Antibody Fv variants against a Streptomyces SsgA family regulator

The starting design was an antibody Fv that sat across several strands and an adjoining loop of its target, an SsgA family sporulation and cell division regulator from Streptomyces. All structures and outcomes here are a structural model's predictions, plausible but not verified by experiment.

Target: MPTHSALADVYMAVAGAGRVPFLAHLFYDSADPYTVQVQFFDRGTALARWHFDRQMLAEGLHRRVGEGDVAFRPHGTADGDEVLMELRDHTAPGLRTAVVGADTATVAEFLEHTYALVPAGTETLDLDGPLQDLLAR

Starting design: VH: QVQLVQSGAEVKKPGASVKVSCKASGYTFTNYLMNWVRQATGQGLEWMGWIYPGSGHTGYAQKFQGRVTMTRNTSISTAYMELSSLRSEDTAVYYCARANLGPYGVSLDYWGQGTTVTVSS VL: QSVLTQPPSVSAAPGQKVTISCSGSSSDFASTDVSWYQQLPGTAPKLLIYDNNKRASGIPDRFSGSKSGTSATLGITGLQTGDEADYYCGTSDKSEKLGLVFGGGTKLTVL

The predicted pose of the binder on its target:
Amino acid sequence: MPTHSALADVYMAVAGAGRVPFLAHLFYDSADPYTVQVQFFDRGTALARWHFDRQMLAEGLHRRVGEGDVAFRPHGTADGDEVLMELRDHTAPGLRTAVVGADTATVAEFLEHTYALVPAGTETLDLDGPLQDLLAR
Amino acid sequence: QVQLVQSGAEVKKPGASVKVSCKASGYTFTNYLMNWVRQATGQGLEWMGWIYPGSGHTGYAQKFQGRVTMTRNTSISTAYMELSSLRSEDTAVYYCARANLGPYGVSLDYWGQGTTVTVSS
Amino acid sequence: QSVLTQPPSVSAAPGQKVTISCSGSSSDFASTDVSWYQQLPGTAPKLLIYDNNKRASGIPDRFSGSKSGTSATLGITGLQTGDEADYYCGTSDKSEKLGLVFGGGTKLTVL
Repeated sequence: MPTHSALADVYMAVAGAGRVPFLAHLFYDSADPYTVQVQFFDRGTALARWHFDRQMLAEGLHRRVGEGDVAFRPHGTADGDEVLMELRDHTAPGLRTAVVGADTATVAEFLEHTYALVPAGTETLDLDGPLQDLLAR
Repeated sequence: QVQLVQSGAEVKKPGASVKVSCKASGYTFTNYLMNWVRQATGQGLEWMGWIYPGSGHTGYAQKFQGRVTMTRNTSISTAYMELSSLRSEDTAVYYCARANLGPYGVSLDYWGQGTTVTVSS
Repeated sequence: QSVLTQPPSVSAAPGQKVTISCSGSSSDFASTDVSWYQQLPGTAPKLLIYDNNKRASGIPDRFSGSKSGTSATLGITGLQTGDEADYYCGTSDKSEKLGLVFGGGTKLTVL
């Protein structure tokens, strides 16, 4: 099944400390067409792996979207536009929240490749493959 | 077509430094980690480290920490590896290689031709 | 540091099949994917197999990979004299997850 990967610099907002740099691996597998996987790395050490809704991330480039554990929104910086990922961790005592910024152009290019693999609106069914085979017989 | 072209062979004395270059073409240079791997004559492959050309972030193998510096120039799609305080044991072929990241592993999908570094008195 | 163990050499006649093993001694090996590299004499290594069992672009289907627990295997069928090379396995480094650890290499001789 076709896949697509990209690396991105991301920055986590830390209260009172500013923006801390991390590396993110963005991954898409057409066998799981609704989902983008993002794994964060701190100096090469693997951190949390998140599964995001592809369409929600795409909409988040342009407006605030999301609920529960994950929200996305656009944000402008001096160095250019970012998408902010607001991530809530319910596995620890007390609610914990991280805000991670990624360059909008980098995320948009990644998503463009994923939509070239599986266009929006075609994720639910593979009607062309099995149905075409039946109808051709 | 992905291509990695490395600088030519070097002969150095113990205590010197060497800087090897690796010019990338056929892909977006800033989107992939660049790795450095060396191989002494008749020996196996030894991973040295990686650089992410987008930000310049690096990760070095512990054996080389303090002696290796990996850099890049994004305007010419070129990565560099500099090894200092050279010893005769550093005589090897040095390779650059592009990383392909999967969800559970790393592989090196394209390799440069190699650069021979000879350290002798 | 993780250690990957390969046999130092294997041999077989043209047309036969060989397997080359790669063993990890740690729990990290069980949770990471393995890659395989061919190094023909005097050349740079070339990726054969990634993600345990996926062939790299242009690699013929007589090369195969598998992984089970603490062991990975490269299989080569229909051996040709041009397959005579050194073969290395690689996996993620525990101390640097984006880094690599290589096996010691296996010399394949085609008799």

Binder residues carry H: for the heavy chain or L: for the light chain, numbered sequentially along each, and target residues have no prefix. H:L33 in CDR-H1 lay against L7. In CDR-H2, H:W50 met G44, H:Y52 covered L7, D9 and L23, H:S55 hydrogen-bonded to D9, and H:H57 touched P21. CDR-H3 reached S5 and H25 through H:L101, and F27 and R49 through H:P103. In CDR-L3, L:E96, L:K97 and L:L98 gathered around F41, G44 and A46. Each round started from the best design so far, called the baseline.

Round 1 tested H:L33M, replacing the leucine that rested on L7. The variant was predicted to bind worse and was set aside. It could not be placed reliably on the target, so its contacts gave no explanation. A branched leucine may fit against L7 more snugly than a flexible methionine.

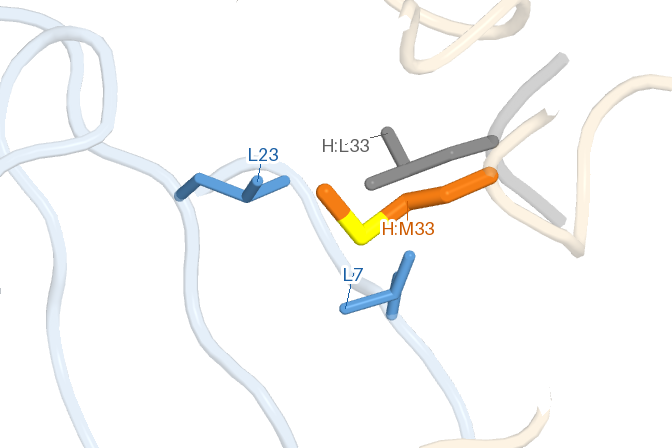
H:L33M near L7 and L23, with the old side chain in gray, the new one in orange and target residues in blue. These views use one predicted model apiece and draw its polar contacts as dashes; the description keeps to bonds found in a majority of the models.

In round 2, H:L101W replaced a CDR-H3 leucine that leaned on H25 and hydrogen-bonded through its backbone to S5. The modelled interaction got much weaker, and the leucine stayed. No dependable binding arrangement emerged. The indole was possibly too bulky for a spot where the binder's backbone came so close to the target strand.

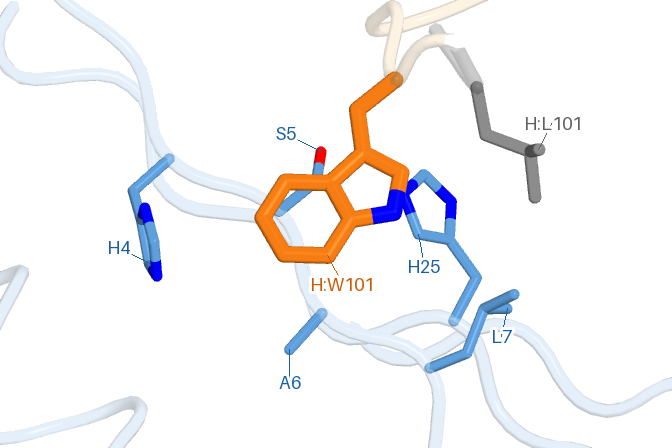
H:L101W laid onto the baseline's pose, with target residues H4, S5, A6, L7 and H25.

Round 3 made the replacement H:Y104W, at a CDR-H3 tyrosine that only grazed R49. Predicted binding was about the same, so the baseline stood. Tryptophan made equally little contact with R49, while L:E96 lost its packing against G44 and L:K97 against A46. The larger ring apparently found nothing more to hold at this edge of the site.

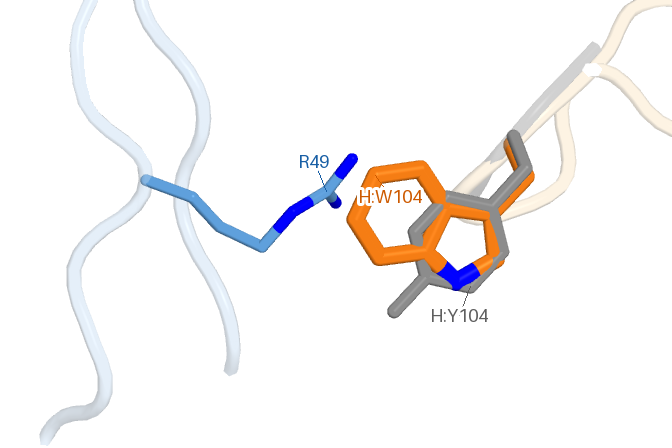
H:Y104W beside target residue R49.

Round 4 tried H:L101S, putting a small polar side chain in place of the leucine next to S5 and H25. This was computed to be highly unfavorable and was dropped. The model gave no trustworthy placement for the variant. Serine could in principle make the same backbone hydrogen bond, which suggested that the leucine's nonpolar side chain mattered in its own right.

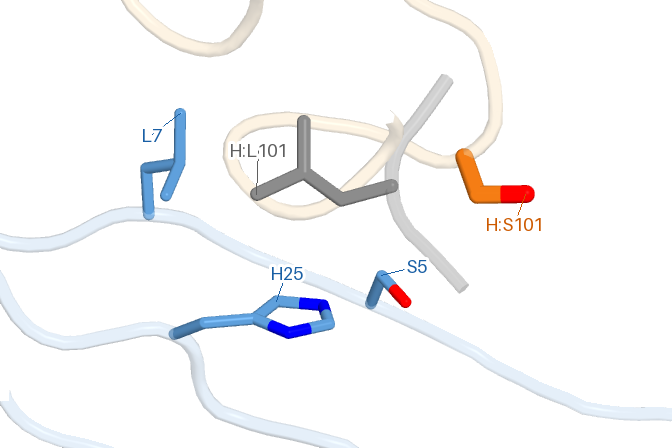
H:L101S superimposed on the baseline's pose, with target residues S5, L7 and H25.

The replacement in round 5 was H:P103Y, where proline lay against F27 and made a backbone hydrogen bond to R49. The modelled interaction was essentially unchanged, and proline was retained. Tyrosine preserved both contacts, added packing against Q37 and R49, and hydrogen-bonded to Q37. These additions may have been offset by the loss of proline's rigidity or the cost of taking polar groups out of water.

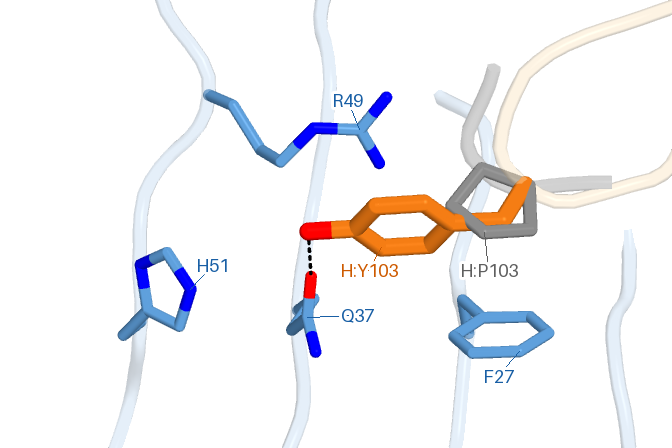
H:P103Y among target residues F27, Q37, R49 and H51.

In round 6, the same proline beside F27 and R49 became serine, H:P103S. The variant was predicted to bind far worse and was not kept. Its position on the target was uncertain. Since tyrosine had been tolerated, lost rigidity alone was an unlikely cause. More probably, the position needed a nonpolar surface to cover F27, which either ring could supply and serine could not.

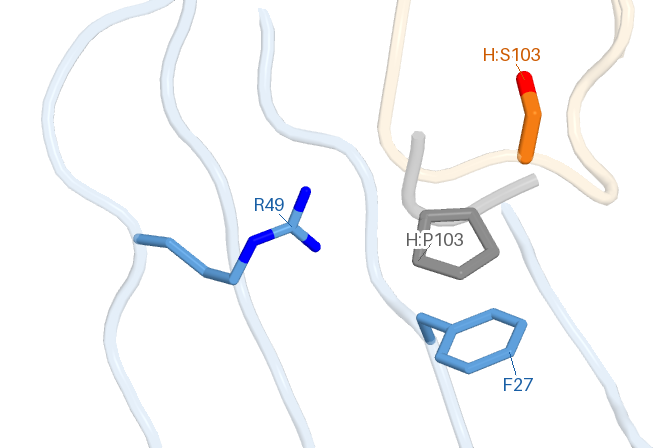
H:P103S with target residues F27 and R49.

Round 7 moved to CDR-L3 with L:K97F. The lysine lay along A46, and its backbone hydrogen-bonded to the backbone of G44. The replacement was predicted to impair binding severely, so lysine remained. With no reliable complex to inspect, the cause was unclear. A rigid ring may have crowded the loop and disturbed the backbone pairing, or the lost charge may have mattered.

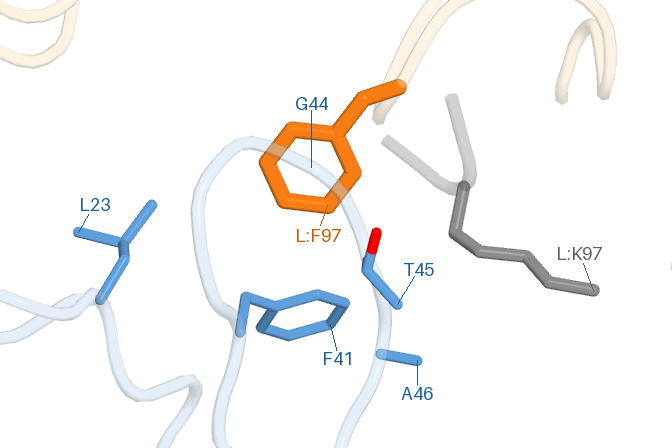
L:K97F near target residues L23, F41, G44, T45 and A46.

Round 8 removed a hydroxyl from CDR-H2 with H:Y52F. The tyrosine had covered L7, D9 and L23 and hydrogen-bonded to the backbone of L7. This variant was predicted to bind better and became the baseline. Phenylalanine kept the packing without the hydrogen bond, while L:E96 loosened from G44. The ring was probably what counted, and the hydroxyl's bond may not have repaid the cost of burying it among leucines.

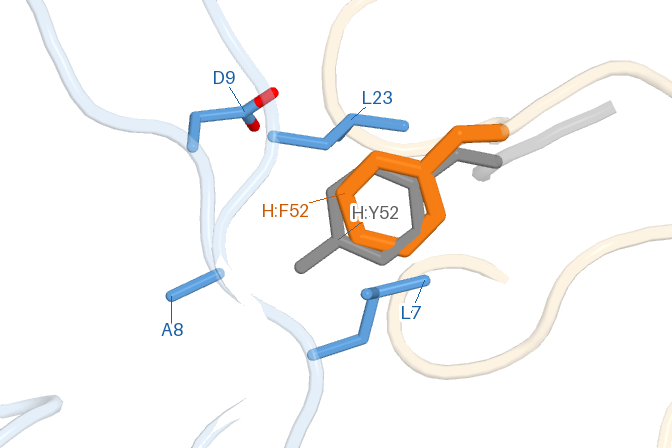
H:Y52F with target residues L7, A8, D9 and L23.

In round 9, L:E96D shortened a glutamate that now only brushed G44. The modelled interaction got stronger, and the replacement was carried forward with H:Y52F. Aspartate settled against G44. It has the same charge with one methylene fewer, so the gain plausibly came from a more compact, less mobile side chain fitting closely to the loop.

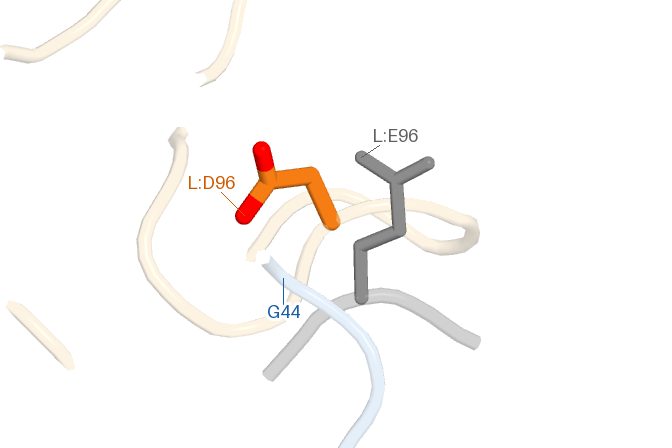
L:E96D beside target residue G44.

Round 10 tested L:L98N, at the leucine that rested on F41. The change was computed to be strongly unfavorable and was discarded. The variant had no convincing docked arrangement. Asparagine is close to leucine in size, so polarity was the likelier problem, an amide being a poor substitute for hydrocarbon against a phenyl ring.

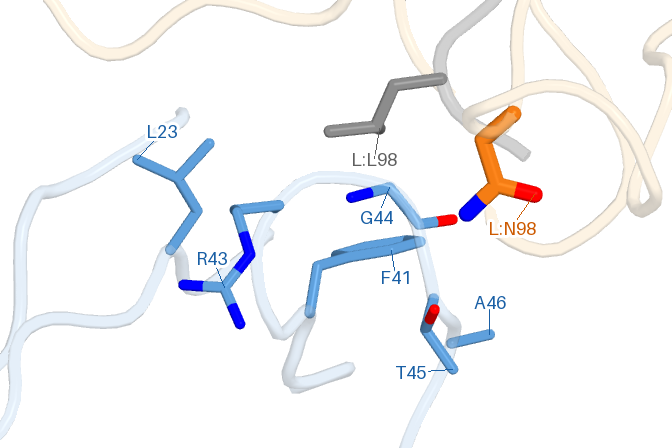
L:L98N laid onto the baseline's pose, with target residues L23, F41, R43, G44, T45 and A46.

Round 11 introduced H:H57M in CDR-H2, where histidine touched P21. It was predicted to improve binding and joined H:Y52F and L:E96D in the baseline. Methionine held on to P21 and also reached F22, L23 and R43. Its flexible, nonpolar chain seemed able to follow this largely hydrophobic stretch of strand in a way the polar imidazole could not.

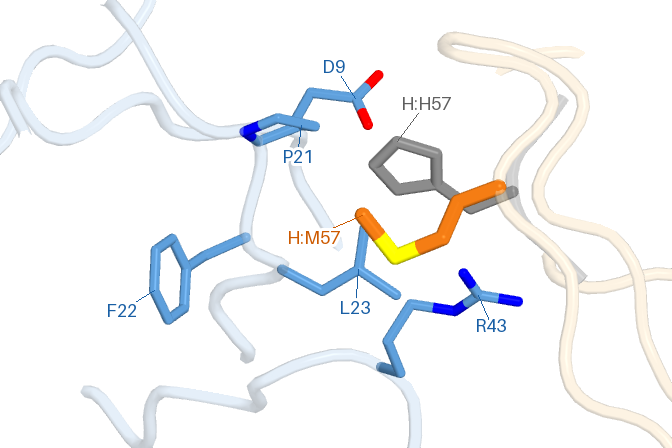
H:H57M among target residues D9, P21, F22, L23 and R43.

In round 12, H:L101K replaced the leucine that by then touched L7 as well as H25 and still made its backbone bond to S5. The modelled interaction became far weaker, leaving the baseline as it was. Lysine made no lasting contact with the target, and H:M57 lost touch with R43. The charged side chain probably preferred solvent. Together with tryptophan and serine, it pointed to a site that needed both moderate size and nonpolar character.

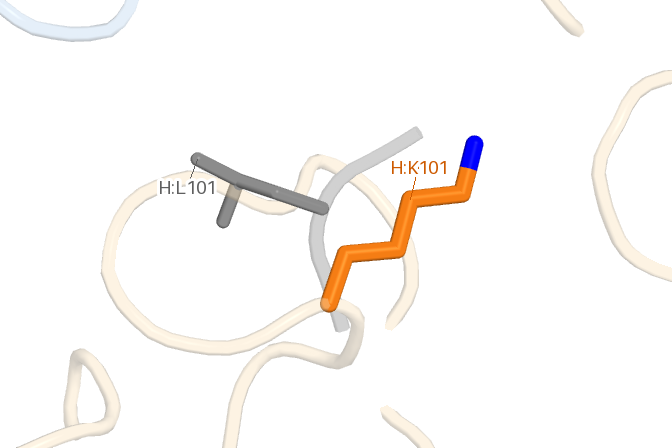
H:L101K, with the baseline binder laid onto the variant's pose and no target residue near enough to draw.

Round 13 tried L:D96A, trimming the aspartate that sat against G44. The variant was predicted to bind worse, and aspartate was kept. Alanine had no stable contact, and both H:W50 and H:M57 lost the packing they had against R43 in the baseline. Alanine may have been too short where glutamate was too long, and an acidic group may also have helped to position the nearby R43.

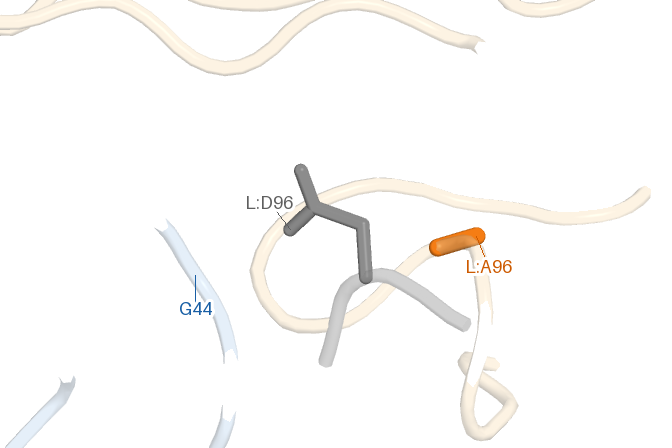
L:D96A with target residue G44.

Round 14 made the replacement L:S95H, at a CDR-L3 serine in only glancing contact with G44. Its computed effect was about neutral, and it was not adopted. Histidine likewise just skimmed G44, suggesting that this side chain lay mostly outside the interface.

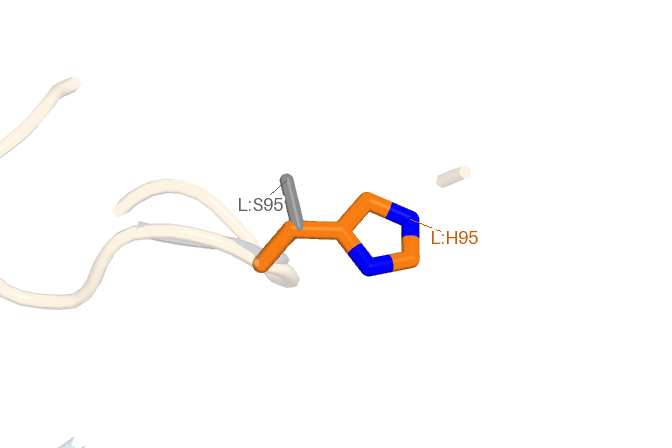
L:S95H, with no target residue close enough to be shown.

The best design overall was the one from round 11, H:Y52F/H:H57M/L:E96D. It was predicted to bind far better than the starting design, and its interface was modelled with confidence.

Final design: VH: QVQLVQSGAEVKKPGASVKVSCKASGYTFTNYLMNWVRQATGQGLEWMGWIFPGSGMTGYAQKFQGRVTMTRNTSISTAYMELSSLRSEDTAVYYCARANLGPYGVSLDYWGQGTTVTVSS VL: QSVLTQPPSVSAAPGQKVTISCSGSSSDFASTDVSWYQQLPGTAPKLLIYDNNKRASGIPDRFSGSKSGTSATLGITGLQTGDEADYYCGTSDKSDKLGLVFGGGTKLTVL

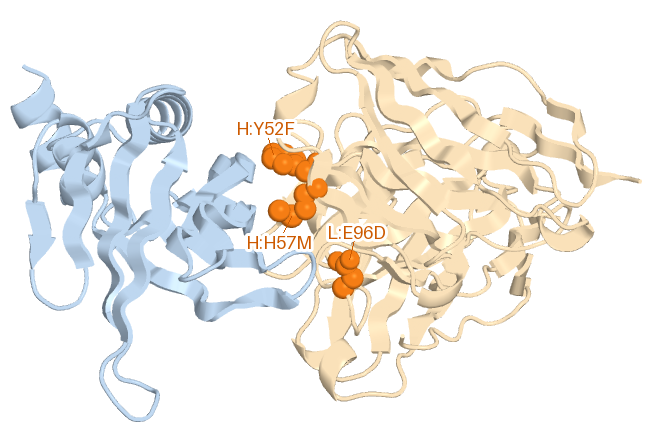
The whole final complex, with the target in pale blue, the binder in pale orange and the side chains that differ from the start as orange spheres.

Against this target, the predictions favored well-fitted nonpolar side chains over the strands: leucine at H:33 for L7, phenylalanine at H:52 for L7, A8, D9 and L23, and methionine at H:57 for P21, F22, L23 and R43. Predicted binding was especially sensitive to replacing H:L101, against L7 and H25, and L:L98, against F41. At H:103, either proline or tyrosine served to cover F27. At the G44 loop, the model preferred a short acidic residue at L:96 and lysine over phenylalanine at L:97. Backbone hydrogen bonds to S5, G44 and R49 framed this packing, while H:W50 lay against L23 and R43 and H:S55 bonded to D9, although neither was varied.

The predictions argued against bulky, small polar or charged residues at H:101, serine at H:103, an amide at L:98 and a phenyl ring at L:97, and less strongly against methionine at H:33 and alanine at L:96. Larger side chains at the peripheral positions H:104 and L:95 brought no predicted gain.